# Side-chain swaps in an antibody Fv against Shewmr7_3366

The target is the UPF0231 protein Shewmr7_3366 from Shewanella sp.

Target sequence: MEYEFRRNSLTGTYLASFSMDHEVLGQWFSEELGPELAKIQQVLDIIKDIQAGKRDSWRLIGGDLTLDLDEEQARIYANALGFEQEYELEESMSLYDAESEAYCGLEDLEEALLSWYKFVEKGR

Starting Fv, numbered sequentially along each chain: VH: QVQLVQSGAEVKKPGSSVKVSCKASGYTFTDYYISWVRQAPGQGLEWIGGILPKKGRTNYNAKFQGRVTITVDKSTTTAYMELSSLRSEDTAVYFCARAREPTGPGSLAVWGQGTTVTVSS VL: DIQMTQSPSSLSASVGDRVTITCKASQSIDYNLAWYQQKPGKAPKFLIYAASNRASGVPDRFSGSGSGTDFTLTISSLQPEDFATYFCQQSYDEPYTFGQGTKLEIK

Every structure and binding outcome here is computed, and none has been measured.

## Round 1: heavy-chain L52N and light-chain N53F

Heavy-chain Leu52, in CDR-H2, has no lasting contact with the target, and light-chain Asn53, in CDR-L2, only grazes target Asn79 and Ala80. With both swapped, predicted binding is stronger, and the pair is kept.

The pose shifts, with Asn52 hydrogen bonding to target Asp56 and Phe53 resting against target Phe83. An amide suits an acidic neighbor and a ring suits another ring, so either swap could account for the gain.

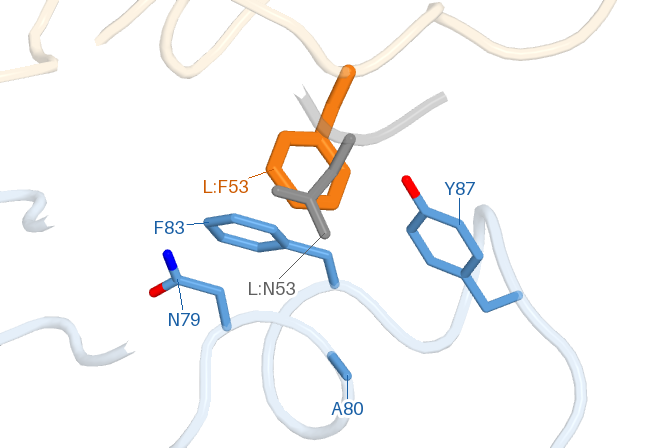
Light-chain N53F near target Asn79, Ala80 and Phe83, with the old side chain gray, the new one orange and target residues blue. Throughout, dashed lines are the polar contacts of just the one model drawn; the discussion ignores those that don't recur across predictions.

## Round 2: light-chain D30S and Y31R

In CDR-L1, Asp30 forms a salt bridge with target Lys39 and touches target Leu60. Tyr31 lies along target Ile61, Gly62 and Gly63, its backbone hydrogen bonded to that of Ile61. The swaps are predicted to be harmless but bring no gain, so the best design so far stands.

Ser30 replaces the salt bridge with a hydrogen bond to the target Ile61 backbone. Arg31 keeps the tyrosine's contacts, probably because a backbone bond needs no particular side chain and arginine is long enough to cover the same loop.

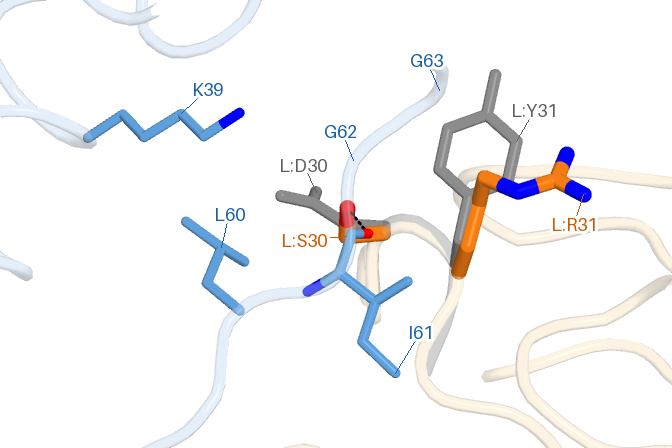
Light-chain D30S and Y31R beside target Lys39 and Leu60 through Gly63.

## Round 3: heavy-chain E101W and light-chain N32L

Heavy-chain Glu101, in CDR-H3, forms a salt bridge with target Arg59. Light-chain Asn32, in CDR-L1, hydrogen bonds to the target backbone at Arg59 and Ile61. The predicted effect is strongly negative, and both swaps are dropped.

No reliable pose emerges, so there are no new contacts to read. Tryptophan cannot pair charges with arginine, and leucine's side chain cannot hydrogen bond. Either loss could be responsible.

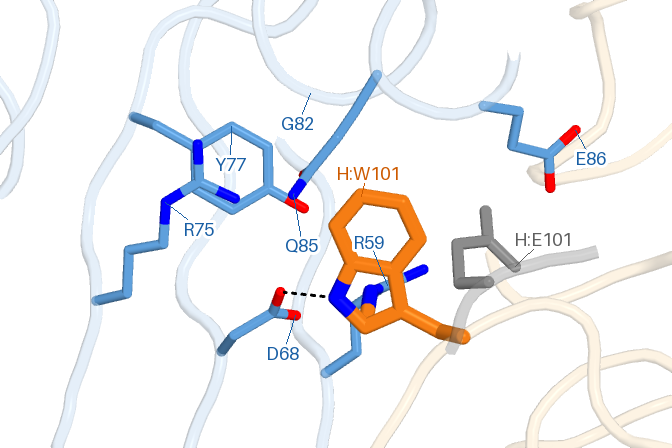
Heavy-chain E101W with target residues including Arg59, Asp68 and Glu86.

## Round 4: heavy-chain Y33L and light-chain Y49R

Heavy-chain Tyr33, in CDR-H1, makes no consistent target contact, while light-chain Tyr49, in the framework, sits against target Phe83. Predicted binding is much weaker than for the best design so far, and neither swap stays.

Leu33 is also out of steady contact. Arg49 still meets Phe83 and bonds to the target backbone at Asn79 and Gly82, but heavy-chain Glu101 loses target Arg59 and ends up near the like-charged target Asp68. That disruption may outweigh the added hydrogen bonds.

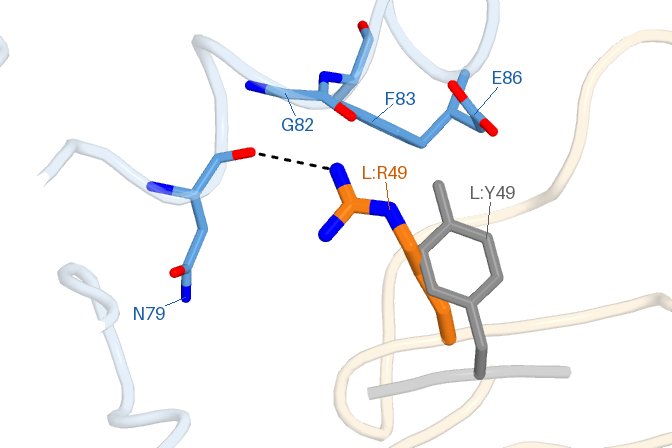
Light-chain Y49R with target Asn79, Gly82, Phe83 and Glu86.

## Round 5: light-chain A55Y

Ala55, in CDR-L2, has no regular partner on the target. The predicted effect of tyrosine here is neutral, and alanine stays.

Tyr55 just brushes target Glu86. The position seems to lie at the rim, where a large side chain fits but adds little.

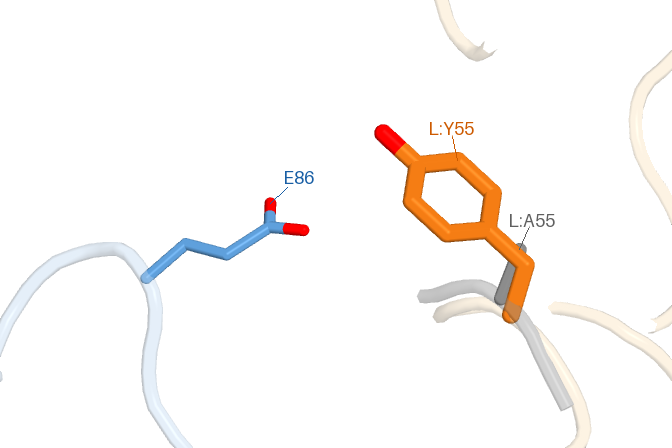
Light-chain A55Y beside target Glu86.

## Round 6: light-chain Y31R and F53R

Tyr31 covers the target from Ile61 to Gly63, and Phe53 leans on target Phe83. Putting arginine at both leaves predicted binding about the same, so the swaps are not adopted.

Arg31 again reproduces the tyrosine's contacts. Arg53 stays against Phe83 and adds a salt bridge with target Glu84, while heavy-chain Pro105 loses a backbone hydrogen bond to target Arg59. Neither swapped position appears to require a ring.

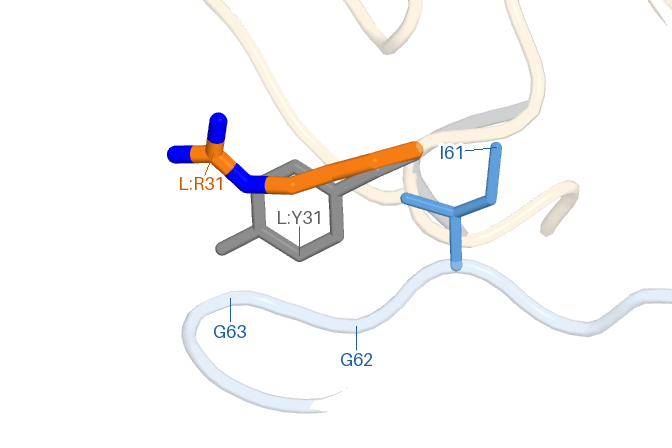
Light-chain Y31R with target Ile61, Gly62 and Gly63.

## Round 7: light-chain Y92F

Tyr92, in CDR-L3, nestles against target Gln42, Trp58 and Leu60, hydrogen bonding to Gln42 through its hydroxyl and to Trp58 through its backbone. Removing the hydroxyl is predicted to be slightly helpful, and Phe92 is carried forward.

Only the bond to Gln42 disappears. The ring probably does the useful work, and a hydroxyl in these largely nonpolar surroundings may not repay the cost of shedding water.

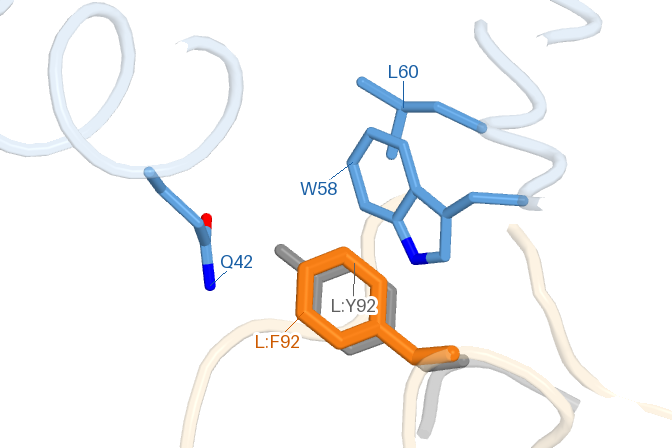
Light-chain Y92F among target Gln42, Trp58 and Leu60.

## Round 8: heavy-chain P105D and light-chain D30Y

Heavy-chain Pro105, in CDR-H3, lightly touches target Ser57 and Arg59. Light-chain Asp30 still pairs with target Lys39 and contacts target Leu60. Predicted binding is slightly weaker, and the best design so far is unchanged.

Asp105 hardly reaches Arg59 and forms no salt bridge despite its charge. Tyr30 lies against Lys39 and Leu60 and hydrogen bonds to target Gln42. These contacts do not clearly explain the small decline.

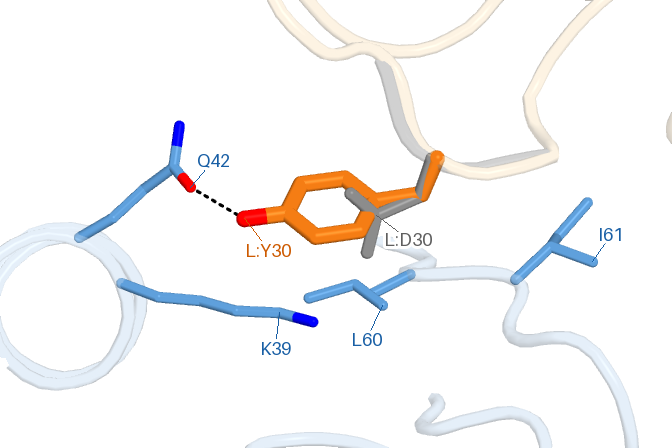
Light-chain D30Y with target Lys39, Gln42, Leu60 and Ile61.

## Round 9: heavy-chain P105N and light-chain D30S

The same residues change again: Pro105 at the edge of target Ser57 and Arg59, and Asp30 in its salt bridge with target Lys39. The predicted effect is positive, and both swaps join the best design so far.

Asn105 settles against target Trp58 and Arg59 and hydrogen bonds to the Arg59 backbone, while Ser30 bonds to the target Ile61 backbone. Small, neutral polar side chains seem to suit this strand. D30S brings no gain in round 2, which points toward Asn105, but neither swap is tested alone.

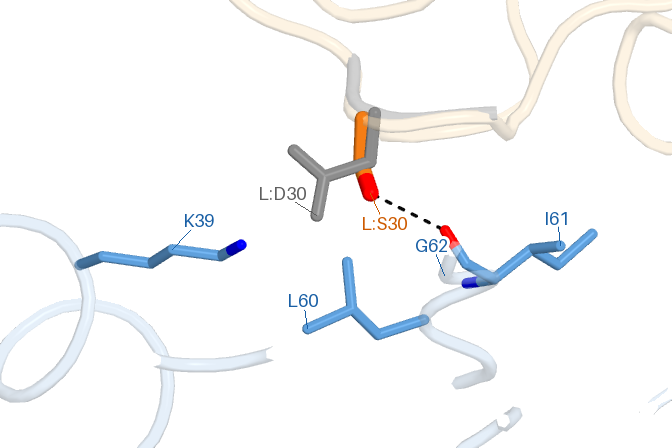
Light-chain D30S with target Lys39, Leu60, Ile61 and Gly62.

## Round 10: light-chain N32D

Asn32 touches target Ile61 and hydrogen bonds to the target backbone there and at Arg59. Turning its amide into an acid is predicted to be very harmful, so asparagine stays.

The complex can no longer be modelled with confidence. Aspartate has nearly the same shape but cannot donate a side-chain hydrogen bond, and its charge would repel a backbone carbonyl. A need for the amide would also fit the leucine result in round 3.

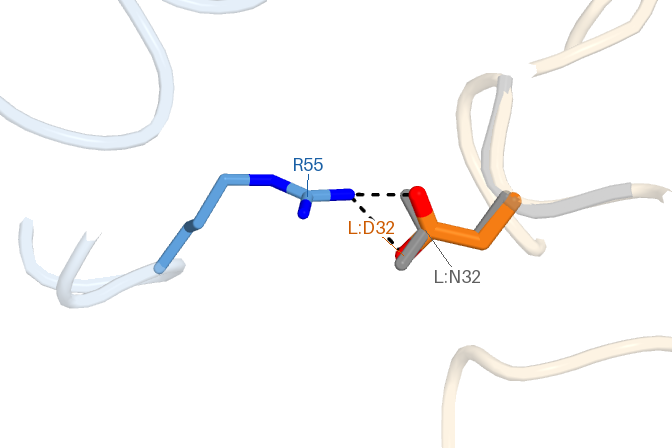
Light-chain N32D with target Arg55, the old binder laid onto the new pose.

## Round 11: heavy-chain R100K and T103L

In CDR-H3, Arg100 sits close to the like-charged target Arg59, and Thr103 rests on target Ser57 and Arg59. Together the swaps are predicted to be harmless, with no benefit, and they are set aside.

Lys100 skims target Phe83. Leu103 contacts target Asp68 and Asp70 and bonds to Ser57 through its backbone. Light-chain Ser56 picks up target Tyr87 while heavy-chain Asn105 loses target Trp58, so gains and losses may cancel.

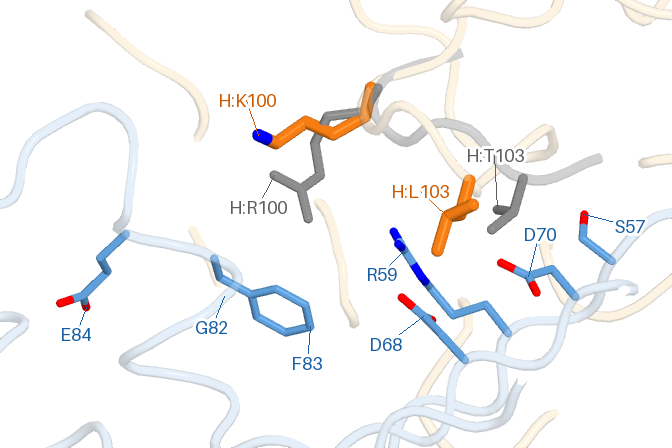
Heavy-chain R100K and T103L with target residues including Ser57, Arg59, Asp68, Asp70 and Phe83.

## Round 12: light-chain S91T

Ser91, in CDR-L3, makes no persistent contact with the target. Adding a methyl group has a slightly negative predicted effect, and serine is retained.

Thr91 does not engage the target either, but heavy-chain Thr103 and Gly104 lose contacts with target Ser57. Any cost is probably indirect, perhaps through a nudge to CDR-H3.

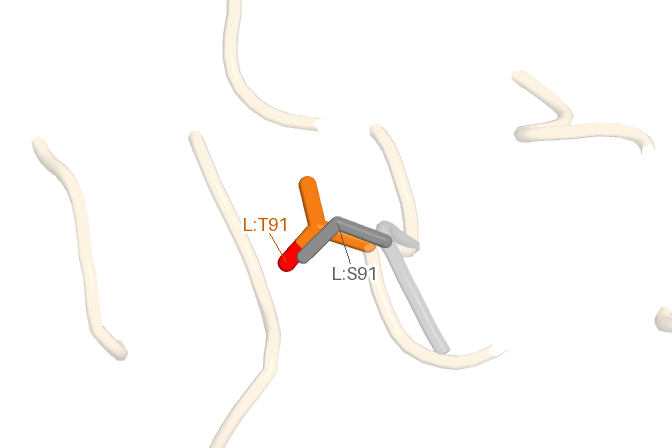
Light-chain S91T, with no target residue near enough to be drawn.

## Round 13: heavy-chain N105R and light-chain F53N

Heavy-chain Asn105 holds target Trp58 and Arg59, and light-chain Phe53 meets target Phe83. Predicted binding is essentially level with the best design so far, which stays in place.

The pose shifts. Arg105 forms a salt bridge with target Asp56 and a hydrogen bond with target Ser57, and Asn53 still contacts Phe83. Heavy-chain Tyr33, Asn52 and Arg57 lose their bonds to Asp56, so that acid seems to exchange partners with no net benefit.

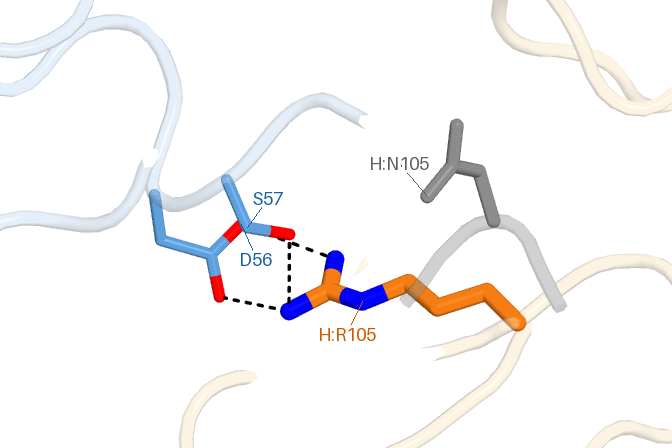
Heavy-chain N105R with target Asp56 and Ser57, the old binder laid onto the new pose.

## Round 14: heavy-chain E101Q and light-chain Y49N

Heavy-chain Glu101 pairs with target Arg59, and light-chain Tyr49 presses against target Phe83. These swaps are predicted to be harmful and are discarded.

Gln101 still lies against Arg59 and hydrogen bonds to target Glu86, but the salt bridge is gone. The shorter Asn49 scarcely reaches Phe83. Losing the charge pair is a plausible cause that echoes round 4, although that round also removes Tyr49.

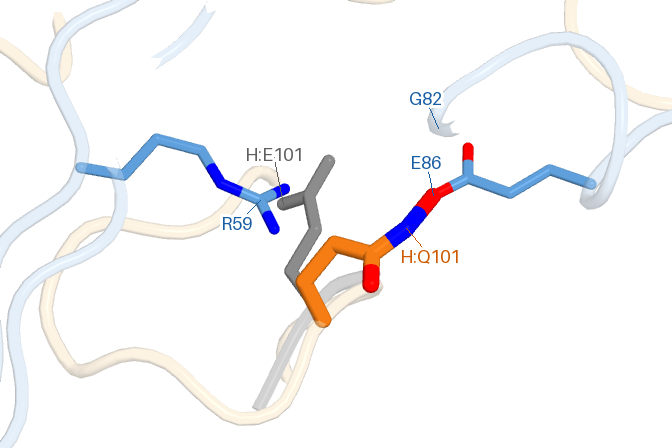
Heavy-chain E101Q with target Arg59, Gly82 and Glu86.

## Round 15: heavy-chain R100Y and light-chain R54N

Heavy-chain Arg100 is near the positive charge of target Arg59, while light-chain Arg54, in CDR-L2, has no stable target contact. Predicted binding is weaker after the swaps, so both arginines remain.

Tyr100 contacts and hydrogen bonds to target Glu86, and Asn54 finds no partner. Heavy-chain Thr103 no longer rests on target Ser57 and Arg59, and heavy-chain Gly104 loses its bond to Ser57. That rearrangement may cost more than easing the repulsion gains, and removing positive charge against an acidic target could also contribute.

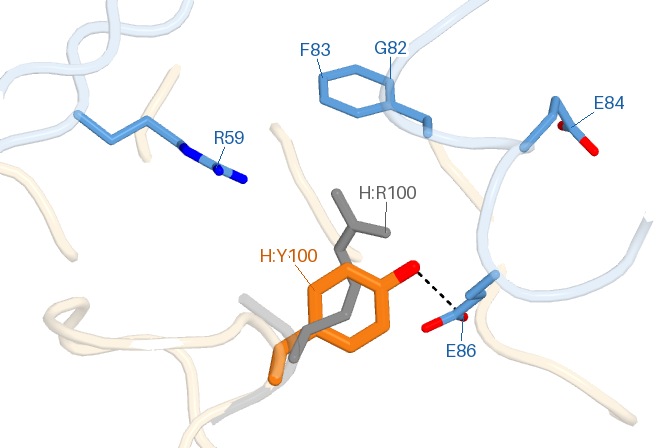
Heavy-chain R100Y with target residues including Arg59, Phe83 and Glu86.

## The final design

The overall best design comes from round 9 and carries heavy-chain L52N and P105N with light-chain D30S, N53F and Y92F. Its predicted binding is much stronger than that of the starting Fv, and its interface is modelled with confidence.

Final Fv: VH: QVQLVQSGAEVKKPGSSVKVSCKASGYTFTDYYISWVRQAPGQGLEWIGGINPKKGRTNYNAKFQGRVTITVDKSTTTAYMELSSLRSEDTAVYFCARAREPTGNGSLAVWGQGTTVTVSS VL: DIQMTQSPSSLSASVGDRVTITCKASQSISYNLAWYQQKPGKAPKFLIYAASFRASGVPDRFSGSGSGTDFTLTISSLQPEDFATYFCQQSFDEPYTFGQGTKLEIK

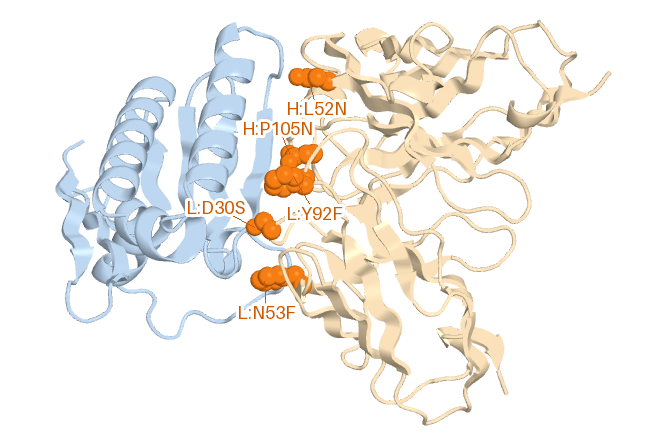
The whole final complex, with the target pale blue, the binder pale orange and side chains that differ from the start as orange spheres.

## What this target wants from a binder

The predictions favor hydrogen bonds along the target strand from Ser57 to Ile61. The clearest requirement is asparagine at light-chain 32, supported by small polar residues such as light-chain Ser30 and heavy-chain Asn105. Beside target Trp58 and Leu60, light-chain 92 slightly prefers phenylalanine to tyrosine.

They also favor matched charges, especially an acid at heavy-chain 101 facing target Arg59, though that evidence comes from paired swaps. In the final model, heavy-chain Lys55 and Arg57 pair with target Glu71, heavy-chain Tyr33, Asn52 and Arg57 hold target Asp56, and light-chain Asp93 meets target Arg55. Light-chain Tyr49, Ala50 and Phe53 provide a nonpolar surface for target Phe83.

Light-chain 31, 53 and 55 tolerate the alternatives tried. The predictions argue against an acid at light-chain 32, and against combinations that break the salt bridge to target Arg59, replace light-chain Tyr49, or remove both heavy-chain Arg100 and light-chain Arg54. New contacts around target Asn79 to Glu86 appear not to make up for disturbing the hold on the central strand.